# Shaping an antibody against a TfoX family protein

Our target is a TfoX family protein from Pseudomonadota: MPVSSDYKEFVRELMTPLGSATMKPFFGGFELKYGDVQFAWVLNDTLYFKVDDGNRPDFEEAGVPPFEYERNGKVFAVRKLHEAPAFLFDDPDEMLVWARKAIDAEMRAQKAKAKKKKRPKKNAKAKKNAPSSRAKS

Our starting binder is an antibody Fv: VH: EVQLVESGGGLVQPGGSLRLSCAASGFDFDDYSFNWVRQAPGKGLEWVSWIYASGGKAYYADSVKGRFTISRDNAKNSLSLQMNSLRDEDTAVYYCARLRFYRKRPTNNVWGQGTTVTVSS VL: DIQMTQSPSSVSASVGDRVTITCRASQGNTRQMAWYQQKPGKAPKFLIYAGSNRHSGVPSRFSGSGSGTDFTLTISSLQPEDFATYYCLQWVQLPRTFGGGTKVEIK

Predicted starting complex, target first:
């Protein structure tokens, strides 16, 4: 559950070349934002990236799991958040490529949410089956 | 030509100290994390330590934690392992290694030839 | 920490034999498994990364497969230069951990 101060500073260093990334407390860990775009989350010394259909294949090919949590004895997977694969920590430039793709994924989600708010809720039935992200909410 | 060359091995008594060095050439040292891996005589490979590209984060195997310190000098393209409170079980060949296996960069696994550390009374 | 259980610890085989080596990770579900070959007196040689991808210059007789916690290295037709010790390595998290090794010996 806790994020060590050592790990927090390490993640800050990893993201420094993005230029505008910030870290703030978020659901027992730390969120990472680029401007208004929450693209990542750190919990239990584990880095998670925002994922949609645009970047999910990268995570599935790497074989890293979505974030999971337990509620009422059942395990739930959050398909919009995946662990960063370990090989990214060996390749700082590639880490930033994946971070920018996570930024793009969250930007698409914000755009879709803004578009939905401008229209009547007659399309809400189609949206209620979408997976949710605890790092985003 | 991509190379890693270890040095600093030798004979030392239990409780003693040694500092291993690894000189890197032929690539941009600053872009890579590095590992120390050791192999006791007649035994398998054991991962010892890892350090991030900037030097801002390091990890250690439990067997060496608190006794060994990995460091890097990016200006000199060198990696170091300070080994303190040495024990008989630390006797091994020590390799420095660049262990990256991301498929877009197939030449990313580079090992040195190793340097031998013998801890003996 | 992820522990790697590699089996067998040794195998005696003849040139032309099929050899299968297995590694089981104590946890995780990842393709971040690497395989190395080591000959006496030499540094390990990288063979397979991300579970199934051959490193440059590795003969096609070497293949890796597996998913979840169970991974295999297969040598489809053993050659004289393949007598060596083989190690798996997990790349999922730190600390990184090797399997105990499999010595492939001439029968």

The site is largely helical and mixes acidic with hydrophobic side chains. The target's Asp90 takes hydrogen bonds from heavy Ser33, heavy Trp50 and light Trp91, and forms a salt bridge with light Arg96. The antibody also meets the target's Phe10, Phe87 and Phe89, and its acids Glu61, Asp91 and Glu94.

Residues marked heavy or light are the antibody's, numbered sequentially along each chain; all others are the target's. Every structure here is a computed model, and every outcome is a prediction rather than a measurement. Each trial is built on and compared with the best design so far, which we call the template.

## Heavy S33R and heavy R100Q

Heavy Ser33 hydrogen-bonds to Asp90, while heavy Arg100 bonds to that residue's backbone and forms a salt bridge with Asp91. The variant is predicted to bind the target far worse, so we keep the starting design. No reliable pose emerges. An arginine may be too bulky for the serine's place, but we cannot separate the two substitutions.

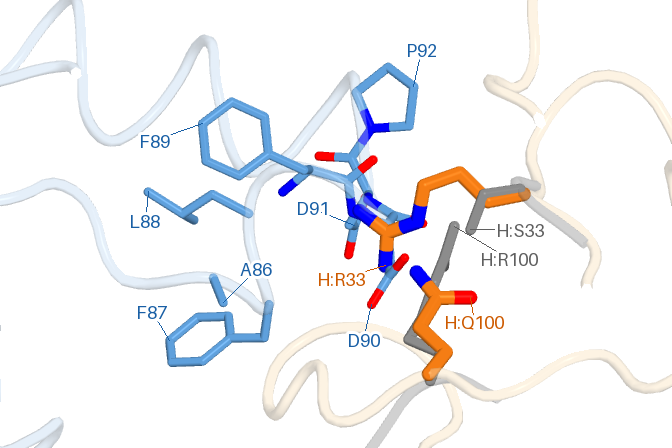
Heavy S33R and R100Q are overlaid on the template's pose near Asp90 and Asp91, with old side chains gray, new ones orange and target residues blue. In every panel, a dashed line is a polar contact in that particular model; some don't hold up in repeat predictions, and the text doesn't count them.

## Heavy W50F

Heavy Trp50 rests against Phe89 and hydrogen-bonds to Asp90. When we evaluate W50F for binding, the prediction is strongly unfavorable. The model cannot place this variant with confidence. Phenylalanine is aromatic but smaller and lacks the indole NH, so a ring alone seems insufficient.

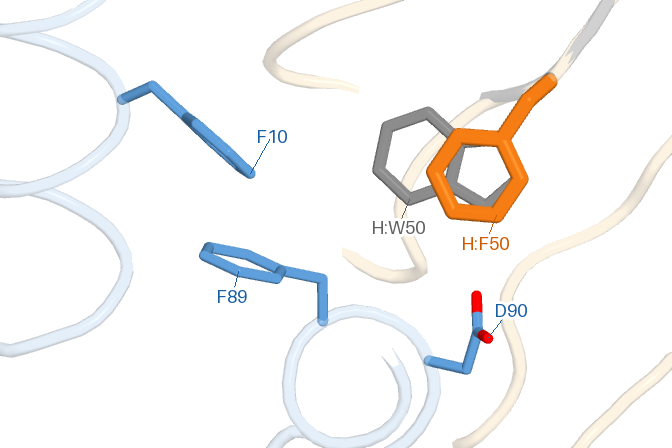
Heavy W50F is overlaid on the template's pose beside Phe10, Phe89 and Asp90.

## Heavy G56Y and heavy Y102H

Heavy Gly56 just grazes Glu13, and heavy Tyr102 lies against Phe87 and Glu94, hydrogen-bonding to the latter. Relative to the template, the pair makes the predicted interaction much weaker. We have no dependable pose to inspect. Replacing glycine may strain its loop, or histidine may fall short of the tyrosine's partners.

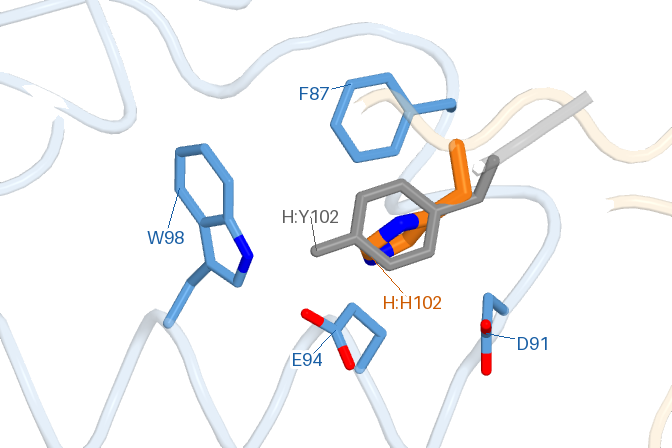
Heavy Y102H is overlaid on the template's pose near Phe87, Glu94 and Trp98.

## Heavy D31L

Heavy Asp31 only brushes Asp90 and Pro92. Assessed for binding, the leucine variant is expected to hold the target far less strongly than the template does. Its pose is uncertain, and those faint contacts do not explain the loss.

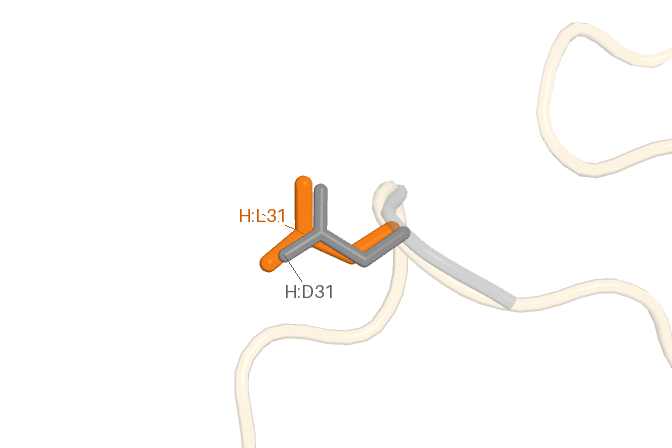
Heavy D31L is overlaid on the template's pose, with no target residue close enough to draw.

## Heavy K57F

Heavy Lys57 lies against Asp6 and Phe10. The K57F variant is predicted to bind far better, and it becomes the template. The ring keeps both contacts and adds Tyr7, so a nonpolar aromatic probably suits this pair of target rings better than a flexible, charged chain. The gain comes even though heavy Arg100 loses its salt bridge to Asp91.

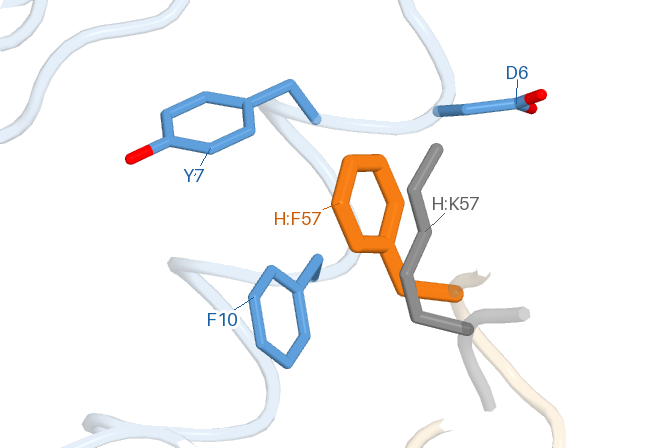
Heavy K57F is shown with Asp6, Tyr7 and Phe10.

## Heavy W50M

In the new template, heavy Trp50 touches Phe10 as well as Phe89 and still bonds to Asp90. The computed verdict on W50M is strongly unfavorable. Methionine scarcely reaches Asp90, and heavy Tyr52 trades Glu13 and Leu14 for Phe89. A flexible hydrophobic chain apparently cannot stand in for the indole.

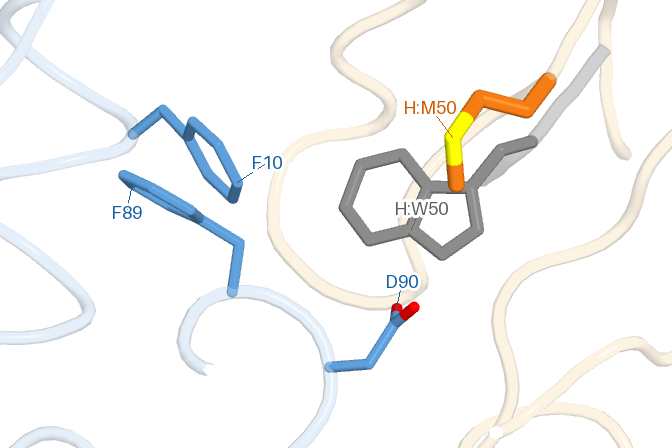
Heavy W50M is shown with Phe10, Phe89 and Asp90.

## Light N29I

Light Asn29 has only glancing contact with Glu60 and Gly63. N29I makes the modelled interaction much weaker than the template's. Isoleucine finds no lasting partner on the target. The contacts say little here; perhaps asparagine supports the shape of its loop.

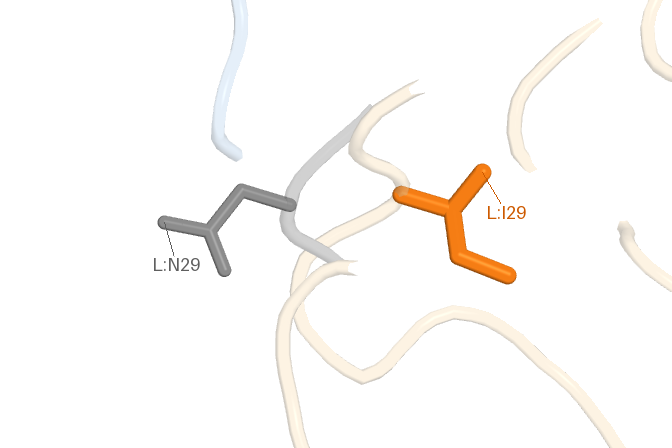
Light N29I is shown with the template overlaid on the new pose and no target residue near enough to draw.

## Heavy Y52W

Heavy Tyr52 sits against Phe10, Glu13 and Leu14. The tryptophan variant is predicted to bind far less strongly than the template. It gives up Glu13 but adds Phe89 and Pro92, and heavy Arg100 regains its bridge to Asp91. Added contacts are thus no guarantee: the larger ring may simply fit less comfortably.

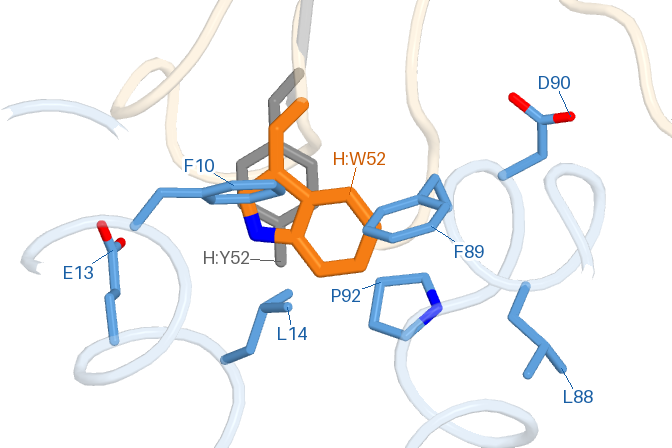
Heavy Y52W is shown among Phe10, Glu13, Leu14, Phe89 and Pro92.

## Heavy Y102K and heavy R105K

Heavy Tyr102 touches and hydrogen-bonds to Glu94, while heavy Arg105 currently has no stable contact. This variant is predicted to bind about as well, and the template stays. Heavy Lys102 meets Asp91, heavy Lys105 remains free, and light Asn29 gains a backbone hydrogen bond with Gly63. The tyrosine's bond seems either dispensable or compensated.

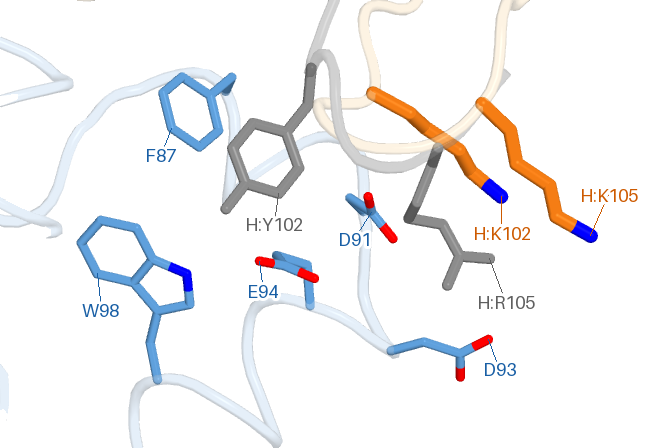
Heavy Y102K and R105K are shown near Asp91, Asp93 and Glu94.

## Heavy W50L and heavy R100K

Both old residues hydrogen-bond to Asp90, heavy Arg100 to its backbone, and heavy Trp50 also contacts Phe10 and Phe89. The prediction for the pair is strongly unfavorable. Leucine makes no sustained contact, and lysine only skims Asp90. Judging from the earlier trials, losing the tryptophan could be enough, so the lysine's share is unknown.

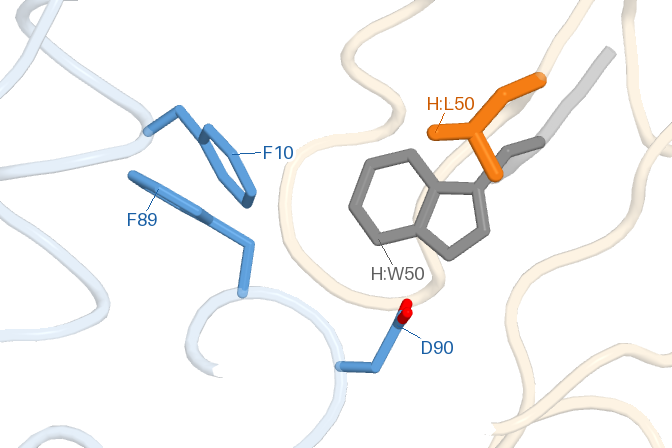
Heavy W50L is shown with Phe10, Phe89 and Asp90.

## Heavy F57M and heavy R103H

Heavy Phe57 covers Asp6, Tyr7 and Phe10, and heavy Arg103 forms a salt bridge with Glu61. Relative to the template, these substitutions make the predicted interaction weaker. Methionine loses Tyr7. Histidine rests on Glu61 and Ala62, while heavy Lys104 takes over the bridge. Either the missing ring or the missing arginine could be responsible.

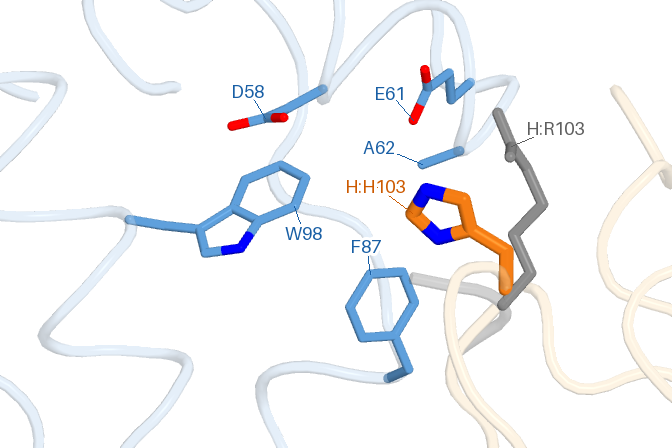
Heavy R103H is shown near Asp58, Glu61 and Ala62, with the template overlaid on the new pose.

## Heavy Y102R and light L94Y

Heavy Tyr102 bonds to Glu94, and light Leu94 hardly reaches Ala86 and Phe89. The variant is expected to bind more strongly than the template, and we carry both substitutions forward. Heavy Arg102 forms a salt bridge with Asp91, while light Tyr94 settles against Ala86 and hydrogen-bonds to Asp90. Both plausibly complement this acidic stretch, though neither is tested alone.

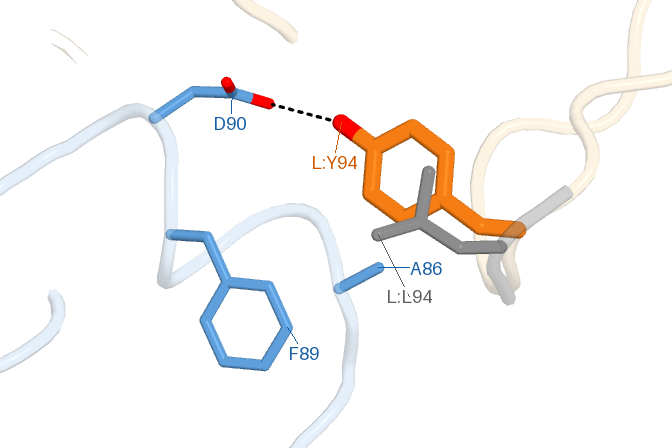
Light L94Y is shown with Ala86, Phe89 and Asp90.

## Heavy Y52A and light Y94D

Heavy Tyr52 now touches Phe10 and Leu14, and light Tyr94 engages Ala86 and Asp90. This variant is predicted to bind worse. Alanine retains only Phe10, aspartate merely grazes Ala86, and heavy Ser54 loses its hydrogen bond to Glu13. Lost packing and a negative charge near Asp90 may both contribute.

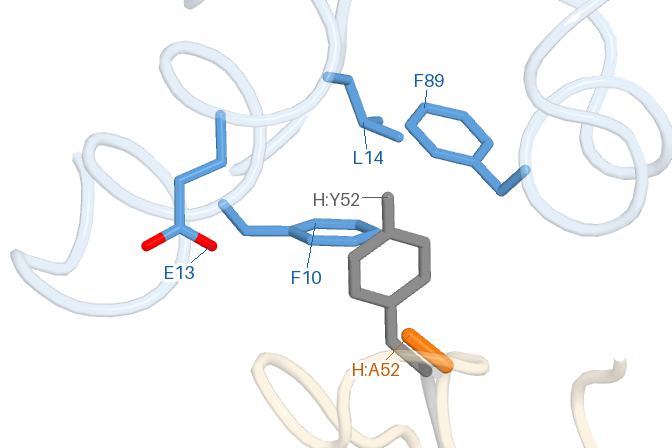
Heavy Y52A is shown with Phe10, Glu13, Leu14 and Phe89.

## Heavy K104R and light V92F

Heavy Lys104 has no consistent partner, while light Val92 shares a backbone hydrogen bond with Ala86. The computed effect on binding is unfavorable. Heavy Arg104 bridges to Glu61 and light Phe92 meets Gly63 and Val64, but the backbone bond disappears. Heavy Trp50 also loses Phe10, and heavy Arg103 loses a bridge to Glu94, suggesting that the new contacts displace more useful ones.

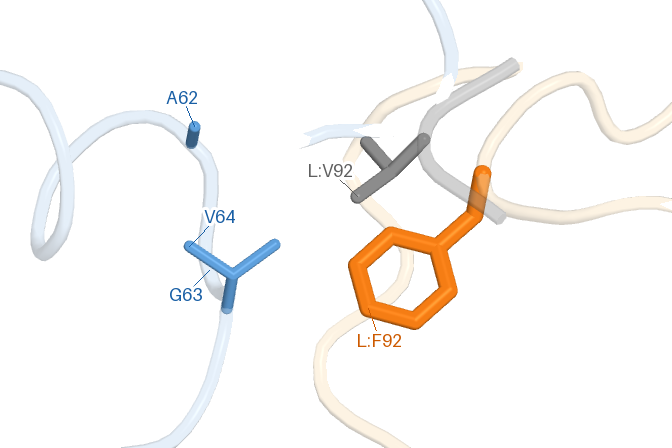
Light V92F is shown with Ala62, Gly63 and Val64.

## Heavy A53Q and heavy R105K

Heavy Ala53 makes no regular contact, and heavy Arg105 now forms a salt bridge with Glu94. The pair leaves the predicted interaction about as strong, so we keep the template. Glutamine reaches Pro92, lysine only brushes Glu94, and heavy Arg103 loses its own bridge to that acid. These changes may cancel, or each may matter little.

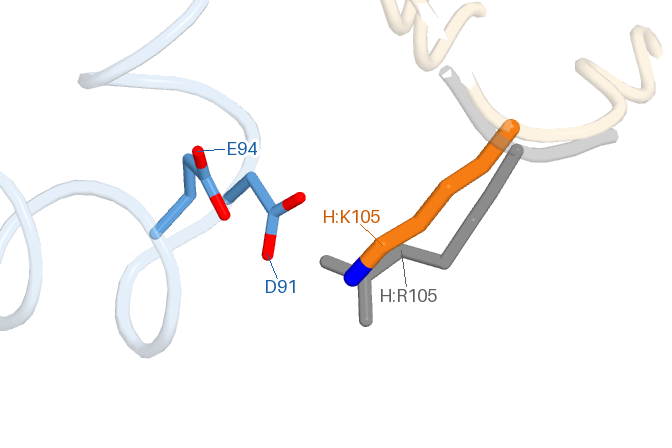
Heavy R105K is shown with Asp91 and Glu94.

## Heavy W50I

Heavy Trp50 still spans Phe10, Phe89 and Asp90. The isoleucine variant is predicted to bind far less strongly than the template. It keeps just a faint touch on Asp90, while heavy Tyr52 loses Leu14 and heavy Ser54 loses its bond to Glu13. The indole probably helps position its neighbors too.

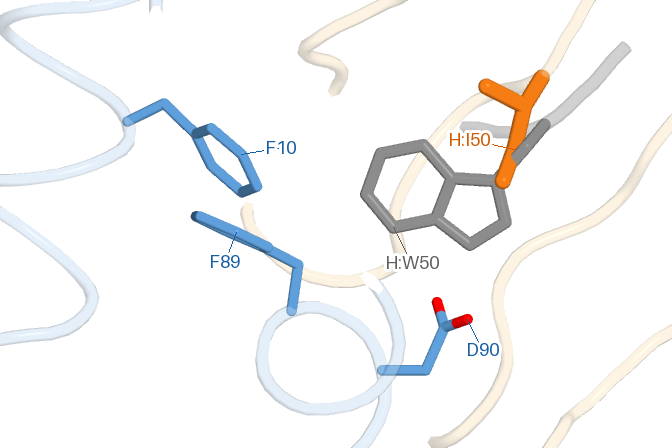
Heavy W50I is shown with Phe10, Phe89 and Asp90.

## Heavy F57Y and heavy R105N

Heavy Phe57 rests on Asp6, Tyr7 and Phe10, and heavy Arg105 pairs with Glu94. The prediction for these substitutions is strongly unfavorable. Tyrosine keeps the ring's contacts and adds a hydrogen bond to Asp45, but asparagine loses Glu94. Heavy Trp50 and heavy Arg100 also lose some packing. The hydroxyl may shift the fit, or the lost positive charge may be the cause.

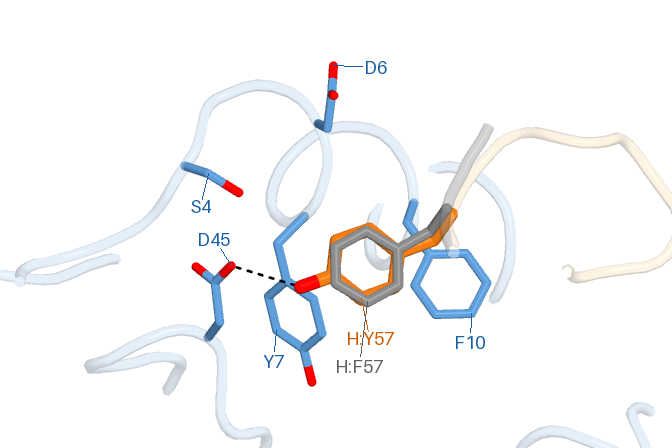
Heavy F57Y is shown with Asp6, Tyr7, Phe10 and Asp45.

## Heavy K57F, heavy Y102R and light L94Y together

The best design carries these three substitutions. Its interface is modelled with confidence, and it is predicted to bind far better than the starting antibody.

Here is its sequence: VH: EVQLVESGGGLVQPGGSLRLSCAASGFDFDDYSFNWVRQAPGKGLEWVSWIYASGGFAYYADSVKGRFTISRDNAKNSLSLQMNSLRDEDTAVYYCARLRFRRKRPTNNVWGQGTTVTVSS VL: DIQMTQSPSSVSASVGDRVTITCRASQGNTRQMAWYQQKPGKAPKFLIYAGSNRHSGVPSRFSGSGSGTDFTLTISSLQPEDFATYYCLQWVQYPRTFGGGTKVEIK

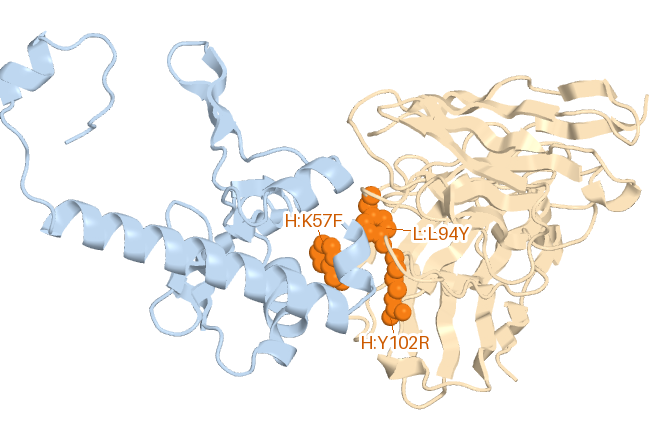
The whole final complex shows the target in pale blue and the binder in pale orange, with heavy K57F, heavy Y102R and light L94Y as orange spheres.

So what does this target want? The predictions favor surrounding Asp90 with hydrogen-bond donors and positive charge, supplied by heavy Ser33, heavy Trp50, heavy Arg100, light Tyr94 and light Arg96. The evidence is clearest for heavy Trp50, which combines a donor with a broad ring; phenylalanine, methionine and isoleucine each fare far worse.

Along the helix bearing Tyr7, Phe10 and Leu14, the predictions favor well-fitted aromatics: phenylalanine at heavy 57 and tyrosine at heavy 52. Facing Asp58, Glu61, Asp91 and Glu94, they favor positive side chains at heavy 102, 103 and 105, where lysine may also serve at 105, although all of this rests on paired substitutions.

They argue against enlarging heavy Tyr52 to tryptophan and, less certainly, against bulk at heavy 33 or an acid at light 94. They also favor keeping heavy Asp31 and light Asn29: these polar residues hardly meet the target, yet the hydrophobic replacement tried at each sharply lowers predicted binding.